# Substitutions in a minibinder against a Lactobacillus protein adenylyltransferase

Target, a Lactobacillus protein adenylyltransferase: MSDWISETLYDNGTLINKLGIKDKAQLAQKEFEITAQREIFLLDQRLKINSINDLNKIHEFLFSPLYDWAGKLRPGNFAKGNTVFFDYSRFSYAQEDIDHILLMQRKKRNLETKDYAELMDLINYMHPFREGNGRSTRLFLQCYAYQHGQLIDYPLSNDGLIAALNEADTDKIAELIRLEIP

Starting binder: GLGEIEKVILDIQEAVKDDPDKMEEAKKLGEAALEYLVKNGLIKNPAAAQAWRSVVEERARQLQ

All structures and changes in binding described here are computed, not measured.

## The outer helix ends and the loop

With phenylalanine in place of Leu2 and lysine in place of Gln62, the binder is predicted to bind far more weakly than the starting design. Leu2 originally rests against target Gln37, Arg38 and Phe41, while Gln62 only grazes target Phe32. The variant cannot be placed reliably on the target, so contacts do not explain the loss.

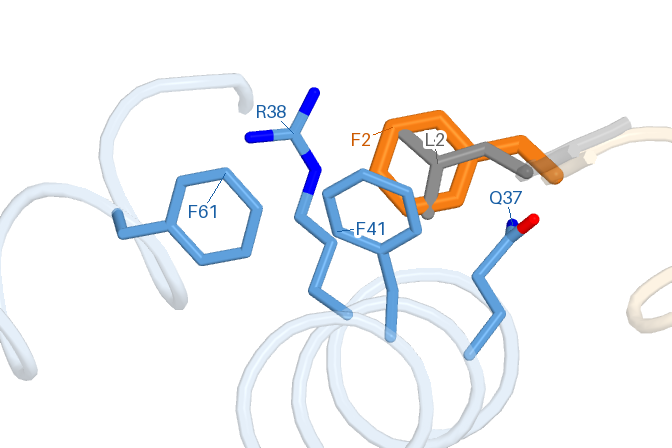
Phenylalanine (orange) in place of binder Leu2 (gray), with target Gln37, Arg38, Phe41 and Phe61 (blue). The close-ups each come from a single predicted structure, whose polar contacts are dashed; the text counts only contacts that most of the models share.

Threonine in place of Asn45, in the binder's loop, is predicted to strengthen binding greatly. Threonine keeps the hydrogen bond to the backbone of target Leu43 and the contact with Tyr146. It now also bonds to the side chain of target Asp44 and nestles against Asp44 and Arg46, while binder Ala47 reaches target Leu43. Its compact, hydroxyl-bearing side chain probably seats the loop more snugly. This variant becomes the template, the design on which further variants are built and against which they are judged.

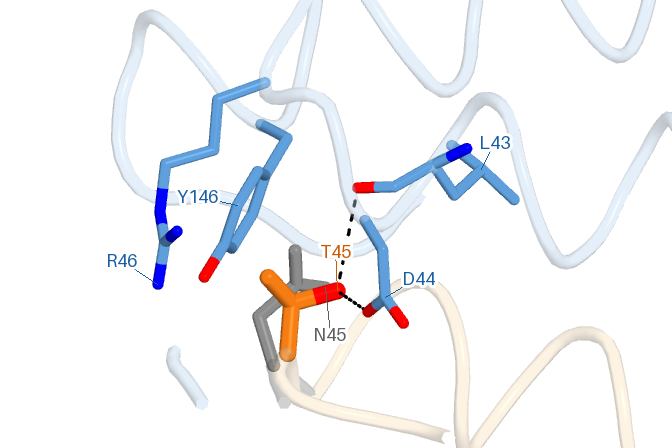
Threonine in place of binder Asn45, with target Leu43, Asp44, Arg46 and Tyr146.

## The faces of helices 1 and 3

Methionine in place of Gln13, together with leucine in place of Ala51, is predicted to weaken binding. Leucine presses against target Glu39, Ile40 and Leu43, which alanine scarcely reaches. However, methionine gives up a hydrogen bond to target Gln29, and binder Leu2 leaves its usual partners for target Ile40. The added bulk may displace helix 1, although neither substitution is tested alone.

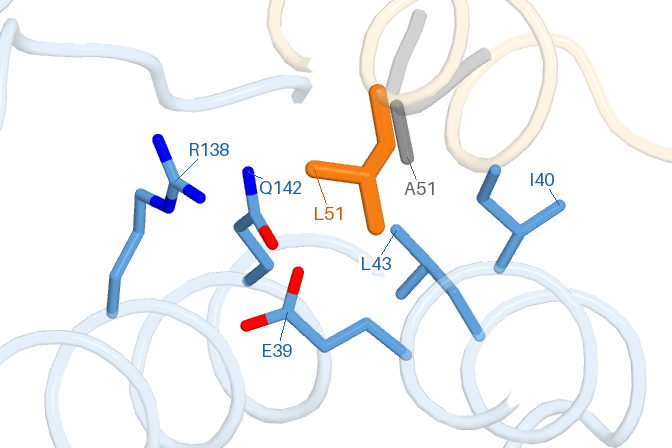
Leucine in place of binder Ala51, with target Glu39, Ile40 and Leu43.

A variant with alanine in place of Glu6 and glutamate in place of Ala51 has much weaker predicted binding. Glu51 forms a salt bridge with target Arg138 and a hydrogen bond with Gln142, but lies near the target's negatively charged Glu39. Ala6 escapes repulsion from target Glu33 yet loses the hydrogen bond to Gln37. Burying a charge and shrinking position 6 may cost more than the new bonds return.

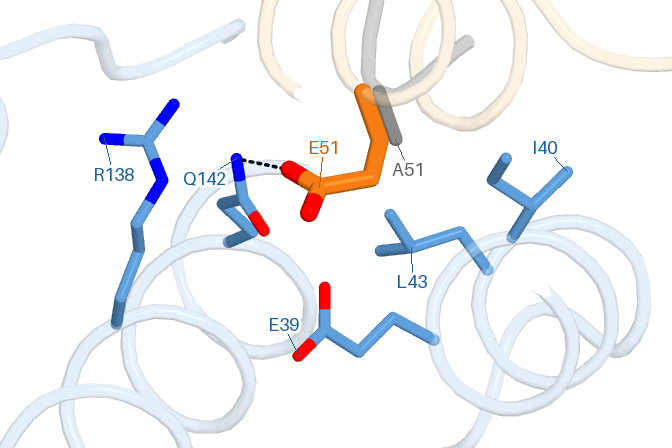
Glutamate in place of binder Ala51, with target Glu39, Arg138 and Gln142.

## The start of helix 1 and the loop region

Combining phenylalanine in place of Leu2 with glutamate in place of Pro46 is predicted to weaken binding. Glutamate retains proline's contacts with target Leu151 and Pro182, but a charge may suit these nonpolar partners poorly. In helix 1, position 2 loses target Arg38 and Phe41, and binder Ile5 loses target Gln37 and Ile40.

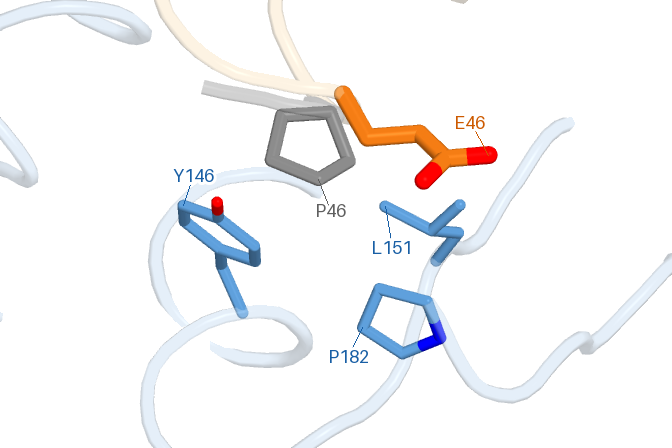
Glutamate in place of binder Pro46, with target Tyr146, Leu151 and Pro182.

Methionine in place of Lys44 sharply weakens predicted binding. In the template, this loop lysine lies against target Asp44 and hydrogen-bonds to it through its own backbone. Methionine could make that bond too, so the missing positive charge may be what matters, but there is no dependable model of the complex to check.

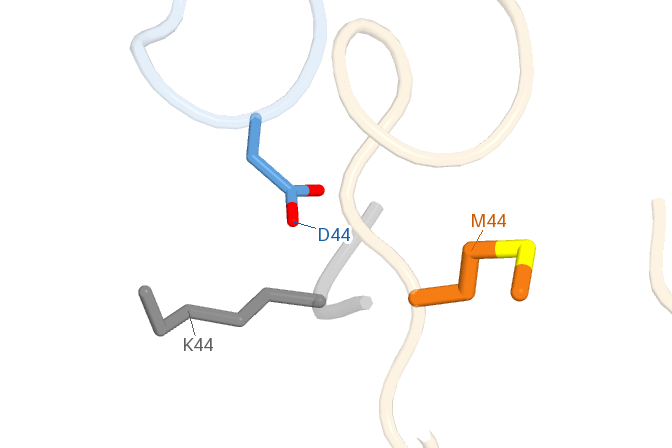
Methionine in place of binder Lys44, overlaid on the template's pose, with target Asp44.

On its own, phenylalanine in place of Leu2 leaves predicted binding about the same, and the template keeps leucine. The ring touches target Gln37, Arg38 and Phe41, as leucine does, and adds Phe61 without evident benefit. This suggests that the earlier paired losses owe more to binder Lys62 and Glu46, although Lys62 is tested in a different background.

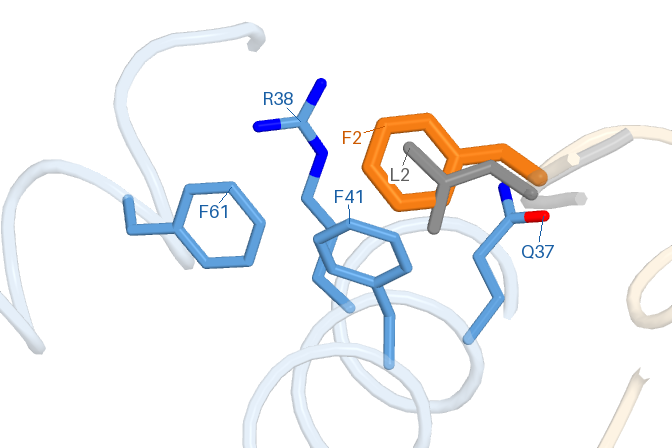
Phenylalanine in place of binder Leu2, with target Gln37, Arg38, Phe41 and Phe61.

Histidine in place of Glu6 and serine in place of Ala48 are together predicted to weaken binding greatly. Serine keeps the contact with target Leu43 and adds a hydrogen bond to Asp44. Histidine touches target Ala36 but forfeits the bond to Gln37, and binder Leu2 loses its contacts. The new bond apparently cannot offset a looser helix 1.

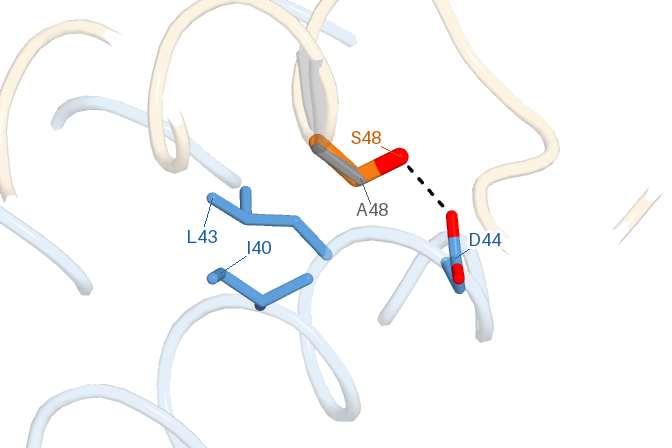
Serine in place of binder Ala48, with target Ile40, Leu43 and Asp44.

With isoleucine in place of Thr45 and valine in place of Ala47, predicted binding falls steeply. No trustworthy bound arrangement emerges, so any cause is inferred from the template. Isoleucine lacks the hydroxyl that threonine offers target Leu43 and Asp44, and valine may crowd the space beside target Leu43 and Tyr146.

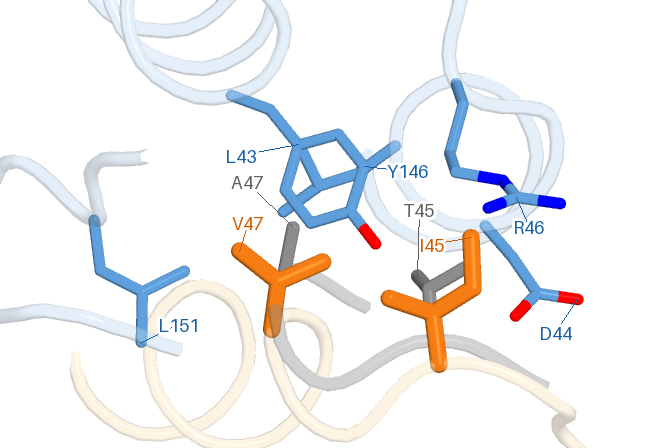
Isoleucine and valine in place of binder Thr45 and Ala47, with target Leu43, Asp44 and Tyr146.

Tyrosine in place of Thr45, paired with leucine in place of Pro46, is also predicted to weaken binding severely. The binder's placement is again uncertain. Tyrosine is probably too long to reproduce threonine's hydrogen bonds, and removing proline may loosen the start of helix 3 beside target Leu151 and Pro182.

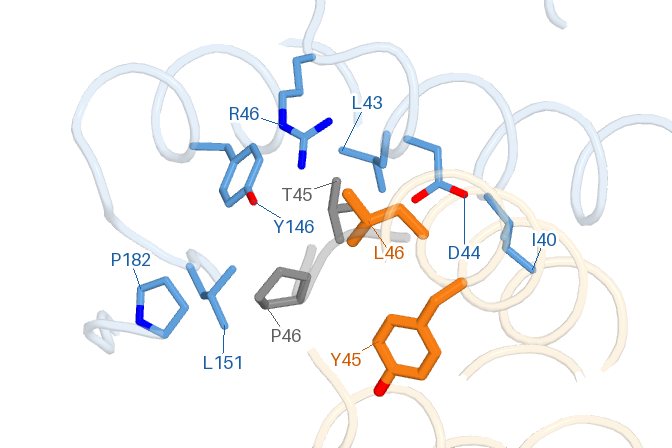
Tyrosine and leucine in place of binder Thr45 and Pro46, overlaid on the template's pose, with target Asp44, Tyr146, Leu151 and Pro182.

Tyrosine in place of Leu42 with asparagine in place of Ala48 gives a large predicted loss of binding. In the template, Leu42 only brushes target Asp44, and Ala48 sits against target Leu43. Asparagine may fit poorly there, but without a credible model of the complex the cause remains open.

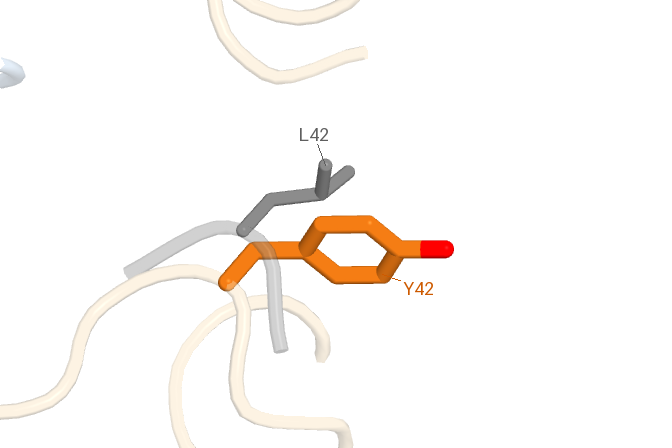
Tyrosine in place of binder Leu42, overlaid on the template's pose.

## Along the target helix from Phe32 to Leu43

Phenylalanine in place of Leu2 with leucine in place of Glu6 is predicted to strengthen binding, and both pass into the template. Phe2 contacts target Gln37, Ile40 and Phe41. Leu6 gives up the hydrogen bond to target Gln37, but covers Ala36 and Gln37 and removes a negative charge near Glu33.

Because Phe2 alone makes little difference, Leu6 is the likely source of the gain. Alanine and histidine also remove that charge, in paired variants that fare poorly, so leucine's nonpolar fit may matter as well.

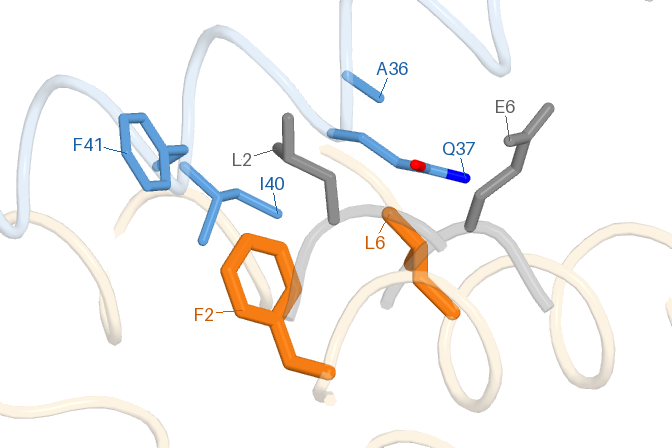
Phenylalanine and leucine in place of binder Leu2 and Glu6, with the previous binder overlaid on the new pose beside target Ala36, Gln37, Ile40 and Phe41.

Asparagine in place of Phe2, alongside phenylalanine in place of Arg59, weakens predicted binding. The small, polar asparagine loses target Ile40 and Phe41 and hardly reaches Gln37. Phe59 keeps arginine's contact with target Phe32 but cannot hydrogen-bond to Gln29. Either loss could account for the result.

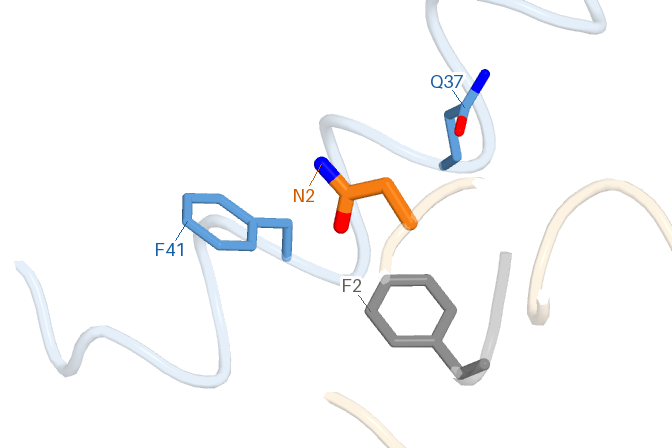
Asparagine in place of binder Phe2, with the template overlaid on the new pose beside target Gln37 and Phe41.

A variant carrying aspartate in place of Leu10 and glutamate in place of Gln62 is expected to bind more weakly. Leu10 lies against target Phe32 and Glu33, whereas aspartate loses that packing and brings a like charge near Glu33. Position 62 also draws away from target Phe32. Both repulsion and poorer coverage of the ring plausibly contribute.

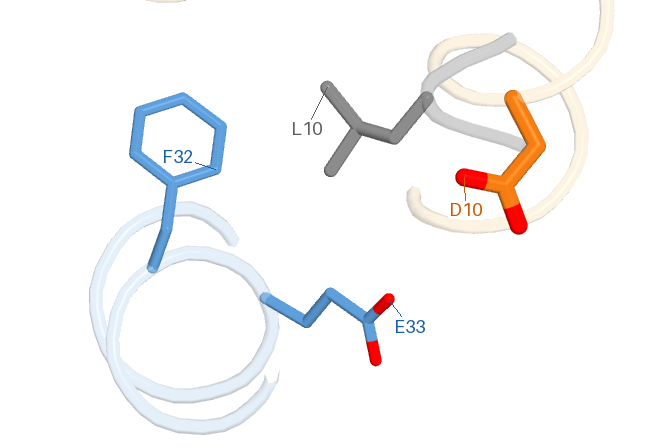
Aspartate in place of binder Leu10, with target Phe32 and Glu33.

Glutamine in place of Ala47 and leucine in place of Val55 are predicted to weaken binding greatly. Both keep their partners, target Leu43 and Tyr146 for position 47 and target Phe32 and Ala36 for position 55, and glutamine adds a hydrogen bond to the Leu43 backbone. Yet binder Thr45, Ala48 and Trp52 lose target Tyr146, Asp44 and Ile40, respectively, suggesting that the larger side chains prop the surfaces apart.

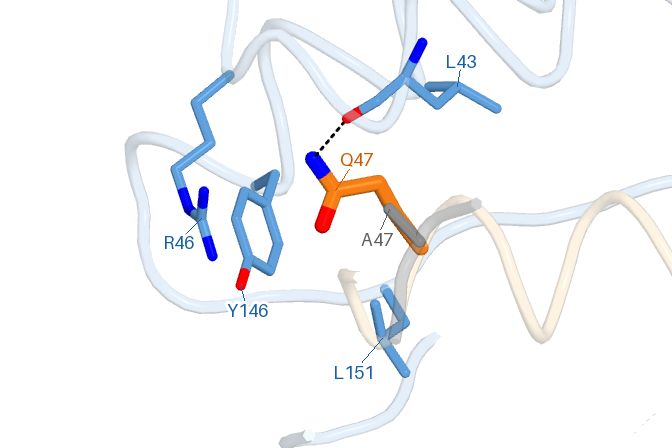
Glutamine in place of binder Ala47, with target Leu43, Arg46, Tyr146 and Leu151.

## The whole interface

The best design carries Phe2, Leu6 and Thr45, and its predicted binding is far stronger than that of the starting design, with a confidently modelled interface.

Final sequence: GFGEILKVILDIQEAVKDDPDKMEEAKKLGEAALEYLVKNGLIKTPAAAQAWRSVVEERARQLQ

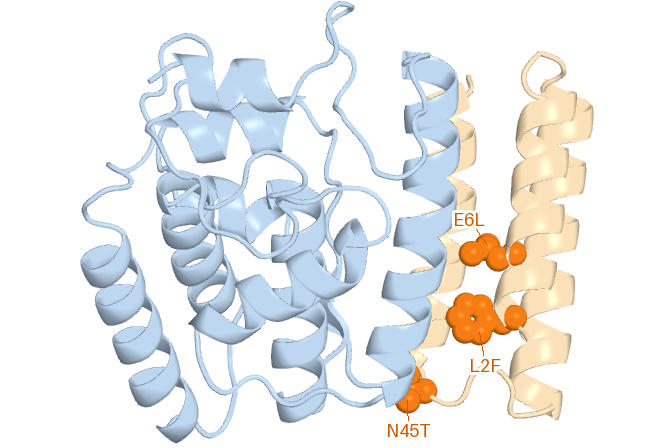
The final complex, with the target pale blue, the binder pale orange and the substituted side chains as orange spheres.

The predictions favor nonpolar side chains at binder positions 2, 6 and 10, covering the target helix from Phe32 to Phe41, with either leucine or phenylalanine at position 2. In the loop, they favor Lys44 beside target Asp44 and a compact, hydrogen-bonding Thr45. Helix 3 appears best served by Pro46 and small residues at 47, 48 and 51, with Trp52 and Val55 extending the nonpolar face. In the final model, binder Lys7, Ser54, Glu58 and Arg59 add polar links to target Glu33, Asp153, Arg138 and Gln29, respectively.

The predictions disfavor acidic residues near target Glu33 or Glu39, lost coverage of target Phe32, and extra bulk where the binder's loop meets helix 3, even when it adds a hydrogen bond. Most of these preferences rest on paired substitutions, so they are less certain than those for Lys44 and Thr45.